The target is the copper chaperone PCu(A)C from Rheinheimera: MRRFIFITAFVASFQSMATDIEIINATVRQPLPERTVSAGYFSIINTSSQAANLVAASSPWFEKVELHQHSYVDGMMRMEHVDGIVVAPNQTVHLQPGGLHLMLFTPKQPLQLDQRVPIELVFENGQKISVAAVVTKIPKQ

The starting antibody Fv, with heavy (HC) and light (LC) chains each numbered sequentially: VH: QVQLQQWGAGLLKPSETLSLTCAVYGGPFKYYVWSWIRQPPGKGLEWIGEIYLKEKINYNPSLKSRVTMSVDTSKNQFSLKVSSVTAADTAVYFCARKIFTMDMIDVWGKGTTVTVSS VL: QSVLTQPPSASGTPGQRVSISCSGSSSNIGGGGVWWYQQLPGTAPKLLIFDNNKRPSGVPDRFSGSKSGTSASLAISGLRSEDEADYYCAAIDEDLDVYVFGTGTKVTVL

All structures and binding outcomes here are predictions from modeled complexes, not measurements.

## Variant 1: HC 31 and 52

With HC Y31→A + HC Y52→V, predicted binding deteriorated sharply relative to the starting design, the first reference. HC Y31 had hydrogen-bonded to target E66 and rested against H68 and F105, while HC Y52 had covered target V37 and F105. The mutant could not be placed reliably on the target. Removing both rings probably stripped too much from this patch, though neither mutation could be blamed individually.

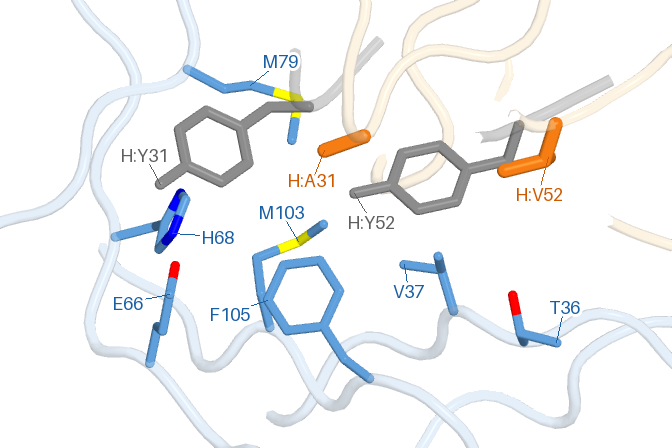
HC Y31→A + HC Y52→V near target V37, E66, H68 and F105, with old side chains in gray, new ones in orange and target residues in blue. Only one of the repeated predictions is pictured each time, with dashes for its possible hydrogen bonds; the discussion ignores those that don't recur across predictions.

## Variant 2: HC 52 and 101

Next came HC Y52→T + HC T101→M, and predicted affinity worsened greatly. Besides the tyrosine ring, this removed a threonine that had hydrogen-bonded to target H70 and, through its backbone, to target Y41. No trustworthy complex emerged. Methionine is longer and has no hydroxyl, so it may have fitted poorly, but its effect was not separated from that of HC T52.

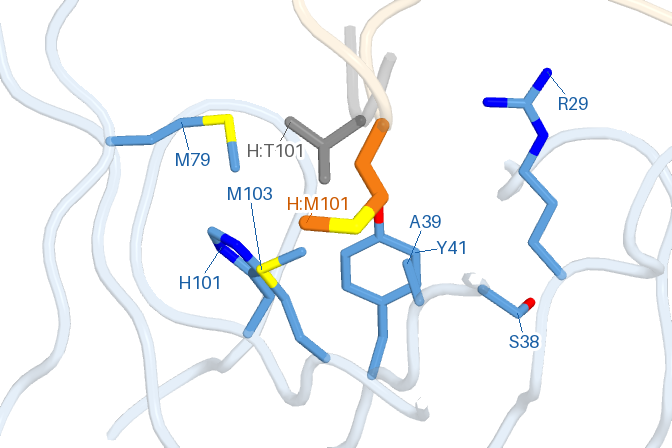
HC T101→M among target R29, A39, Y41 and H101.

## Variant 3: HC 52

The HC Y52→Q variant was predicted to bind about as tightly as the reference. Glutamine gave up the packing against target V37 and F105 and formed a hydrogen bond to the backbone of target T36. That polar contact plausibly made up for the missing ring. The mutation was not carried forward.

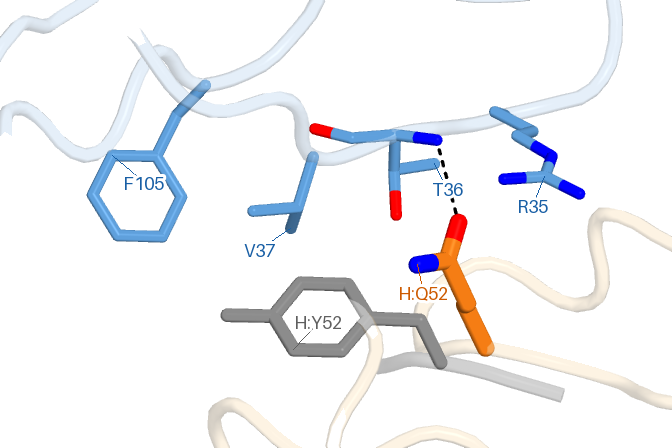
HC Y52→Q beside target T36, V37 and F105.

## Variant 4: HC 100 and 107

The HC F100→D + HC V107→P change was neutral for modeled binding and was not kept. HC F100 had lain across target V37, S38, A39, M79 and M103. Aspartate left that largely nonpolar surface, but preserved the backbone hydrogen bond to target R29 and formed a salt bridge with target R35, as did HC D103. HC P107 touched target M76 just as valine had. Charge pairing may therefore have offset the lost packing.

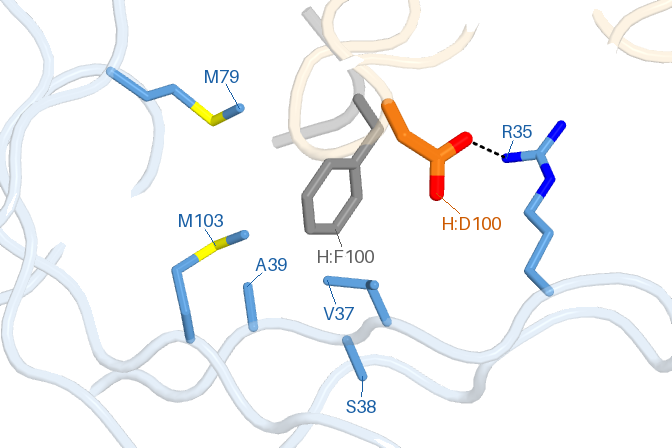
HC F100→D with target R35, V37, M79 and M103.

## Variant 5: HC 32

HC Y32→F left the binder no more or less sticky in the prediction, so the reference stood. The ring still lay against target M79, but without its hydroxyl it could not hydrogen-bond to that residue's backbone. The bond apparently added little, as can happen when water is an equally good partner.

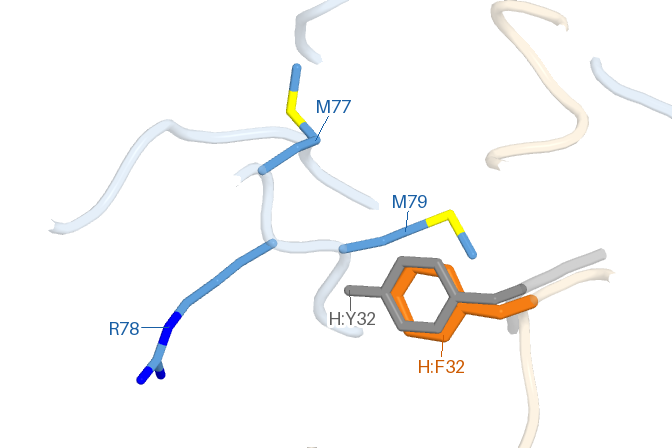
HC Y32→F next to target M77, R78 and M79.

## Variant 6: HC 101 and LC 94

For HC T101→G + LC E94→Y, predicted affinity was compromised. Glycine lost the hydrogen bonds to target Y41 and H70 and only grazed R29, while the backbone of HC F100 switched its hydrogen bond from target R29 to H70. LC Y94 leaned on target I138, as glutamate had. The rearranged contacts pointed toward the glycine, although the pair did not isolate it.

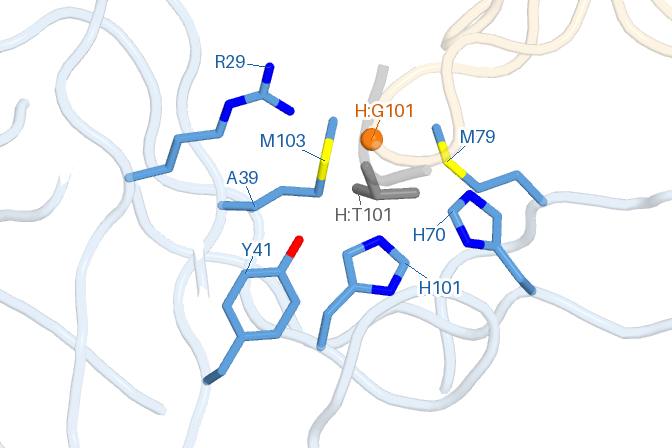
HC T101→G near target R29, Y41 and H70.

## Variant 7: HC 97 and LC 31

With HC R97→K + LC G31→A, computed binding was essentially unchanged, and neither mutation was retained. Lysine reproduced arginine's hydrogen bond to the backbone of target M77, suggesting that either long, positive donor could serve. LC A31 lost glycine's backbone hydrogen bond to target K140. New contacts elsewhere, including a salt bridge from HC K30 to target E66, may have balanced that loss.

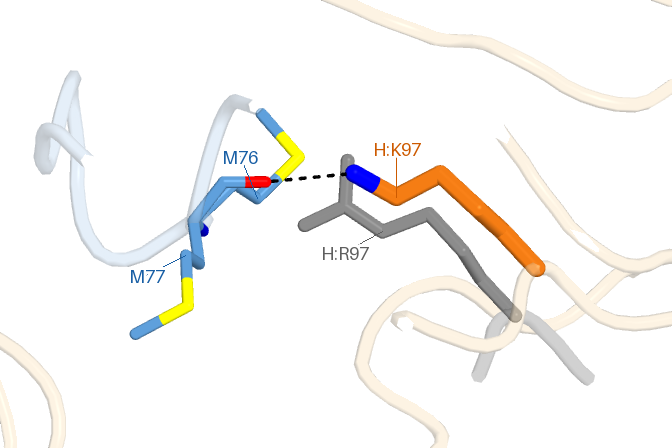
HC R97→K beside target M76 and M77.

## Variant 8: HC 58 and LC 94

Next came HC N58→A + LC E94→V, and predicted affinity improved, making this the new reference. HC N58 had only brushed target L32, and alanine made no lasting contact. LC V94 sat at the edge of target K137 and I138, where glutamate had packed against I138.

These local contacts did not explain the gain. It may have come from adjustments elsewhere: HC K64 formed a salt bridge with target E34, HC Y31 reached target H81, and HC F100 settled against target R29.

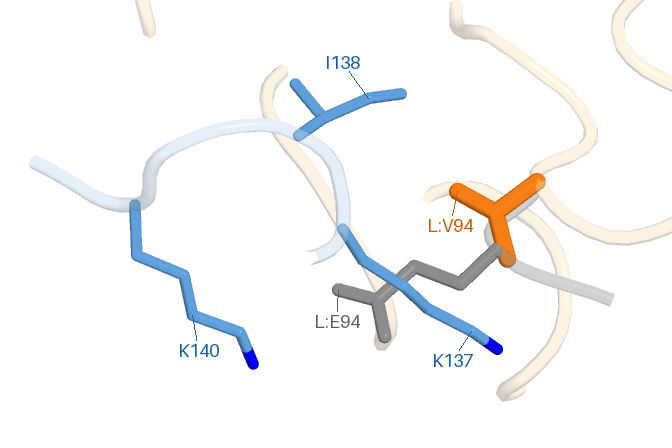
LC E94→V near target K137, I138 and K140.

## Variant 9: HC 55 and LC 92

The HC E55→D + LC I92→Q variant was predicted to bind more tightly than the reference, and it replaced it. The shorter aspartate lost glutamate's contact with target T36. LC Q92 left target I138 and made only glancing contact with R29 and R35. A polar amide might suit those arginines better than isoleucine, but the contacts offered no clear reason for the improvement.

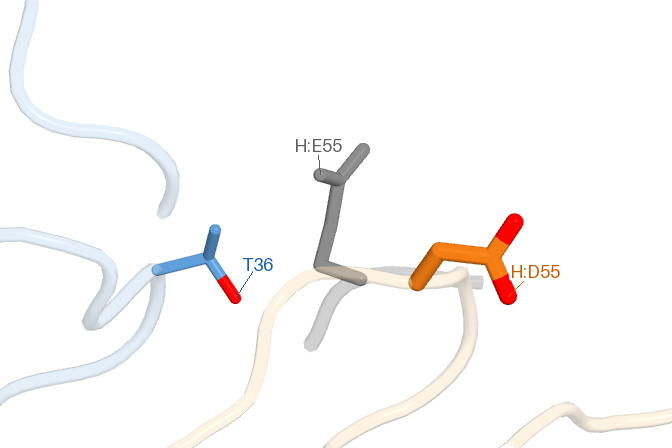
HC E55→D beside target T36.

## Variant 10: LC 96 and 97

The LC L96→F + LC D97→T change badly hurt predicted binding. Neither leucine nor phenylalanine at LC 96 engaged the target consistently. LC D97, however, had lain against target L32 and R35 and formed a salt bridge with the arginine, whereas threonine touched only L32 and P33. Losing the charge pair was the likelier cause, though the bulkier phenylalanine could also have disturbed the loop.

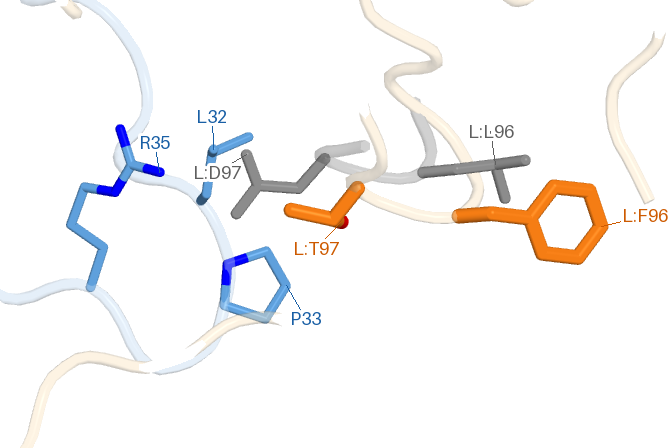
LC L96→F + LC D97→T with target L32, P33 and R35.

## Variant 11: HC 58

HC A58→N made the binder much stickier in the prediction and gave the new reference. Alanine had by now been skimming target R35, and the restored asparagine packed against target L32. Nearby, HC D55 gained contact with target R35 and a hydrogen bond to the backbone of T36, so asparagine may have helped seat its own loop against the target's.

This single mutation also suggested that variant 8 had owed its gain to LC V94. That remained an inference, because HC 55 and LC 92 had changed in between.

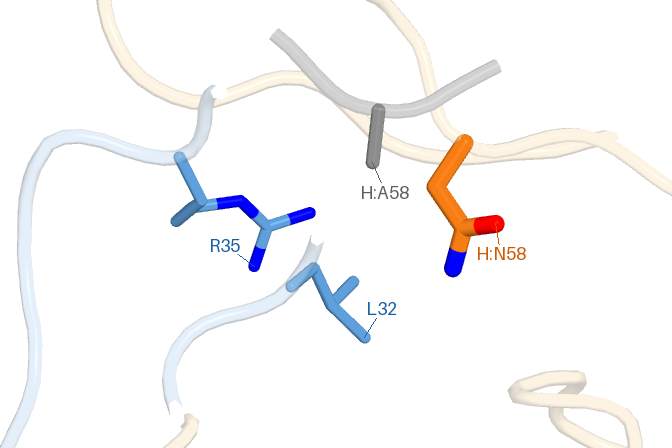
HC A58→N near target L32 and R35.

## Variant 12: HC 58 and 101

For HC N58→L + HC T101→G, predicted affinity was severely compromised. In the reference, HC N58 had touched target L32 and HC T101 had hydrogen-bonded to target H70. The mutant yielded no dependable binding geometry, and either mutation could have been responsible. Every replacement of HC T101 had accompanied a loss, but always alongside a second mutation.

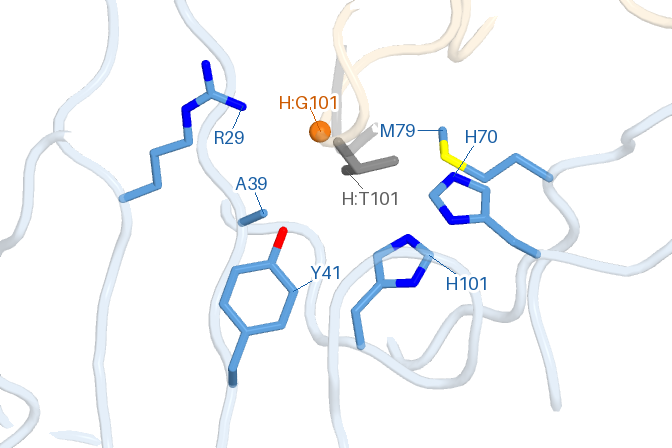
HC T101→G among target Y41, H70, M79 and H101.

## Variant 13: HC 52

With HC Y52→M, modeled binding deteriorated sharply. Tyrosine had spanned target R35 and V37, while methionine held only V37. HC N58 lost target L32, HC Y31 and HC F100 both lost target M103, and HC K98 ended up close to the likewise positive target R35.

Methionine offers neither a flat ring nor the hydrogen bonding of glutamine, which may be why it did poorly where glutamine had been tolerated. Glutamine, though, had been tested in the starting design.

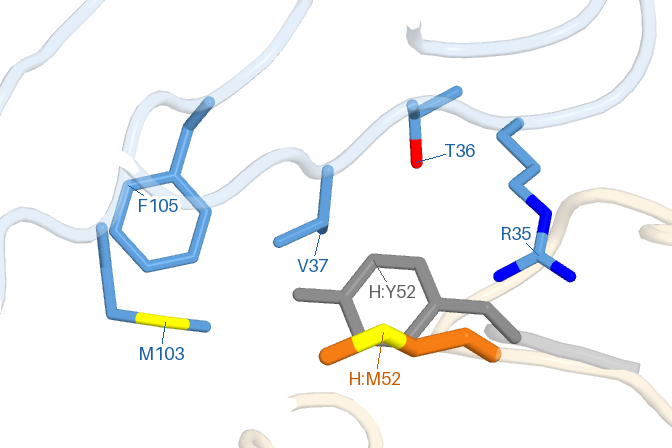
HC Y52→M with target R35, V37 and M103.

## Variant 14: HC 99 and 100

Next came HC I99→L + HC F100→V, and predicted affinity worsened greatly. Leucine kept the contacts with target M77 and M79 and added H70. Valine touched target V37, M79 and M103, but lost S38, A39 and the backbone hydrogen bond to R29. Aspartate in variant 4 had kept that bond and added a salt bridge, so valine may have surrendered the ring without similar compensation. A cost from leucine could not be excluded.

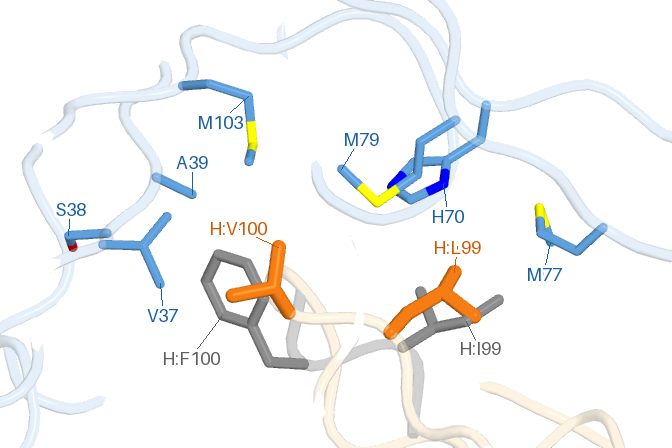
HC I99→L + HC F100→V against target V37, S38, A39, M77 and M79.

## Variant 15: HC 97

The HC R97→F variant was predicted to bind far less tightly than the reference. Arginine had donated a hydrogen bond to the backbone of target M77, and with phenylalanine no convincing complex formed. Unlike lysine, the rigid, uncharged ring cannot supply that bond, and it may also have distorted the base of the binder's loop.

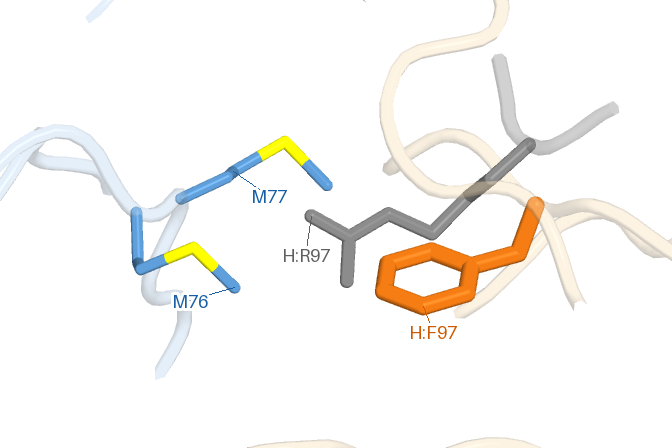
HC R97→F beside target M76 and M77.

## The final design and what the target favors

The best design was variant 11, which differed from the start by HC E55→D + LC I92→Q + LC E94→V. It was predicted to bind far better than the start, with a confidently modeled interface.

Its sequence: VH: QVQLQQWGAGLLKPSETLSLTCAVYGGPFKYYVWSWIRQPPGKGLEWIGEIYLKDKINYNPSLKSRVTMSVDTSKNQFSLKVSSVTAADTAVYFCARKIFTMDMIDVWGKGTTVTVSS VL: QSVLTQPPSASGTPGQRVSISCSGSSSNIGGGGVWWYQQLPGTAPKLLIFDNNKRPSGVPDRFSGSKSGTSASLAISGLRSEDEADYYCAAQDVDLDVYVFGTGTKVTVL

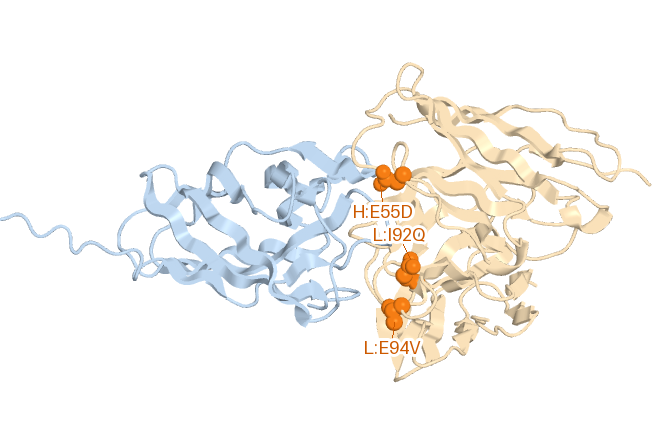
The whole final complex, with the target in pale blue, the binder in pale orange and the side chains that differ from the start as orange spheres.

On the target's strands, the predictions favored nonpolar packing combined with well-placed hydrogen bonds. HC I99, M102 and M104 gathered around target M77, HC F100 covered target V37 to A39 and M103, and the rings of HC Y31 and Y32 met target F105 and M79, respectively. The favored polar partners were arginine or lysine at HC 97 for the backbone of target M77 and, apparently, threonine at HC 101 for target H70. HC D103 paired with target R29.

Along the target loop from L32 to T36, the predictions favored asparagine at HC 58 and tyrosine at HC 52, with acids at HC 50, HC 55 and LC 97. The acid at LC 97 paired with target R35 or K137, depending on the model. Glutamine at LC 92 and valine at LC 94 ended up against target I138, though neither was tested alone.

The predictions argued against phenylalanine at HC 97 and methionine at HC 52. On the weaker evidence of paired mutations, they also argued against replacing HC T101, removing the charge at LC 97, or shrinking the rings at HC 31, 52 and 100 without a compensating polar contact.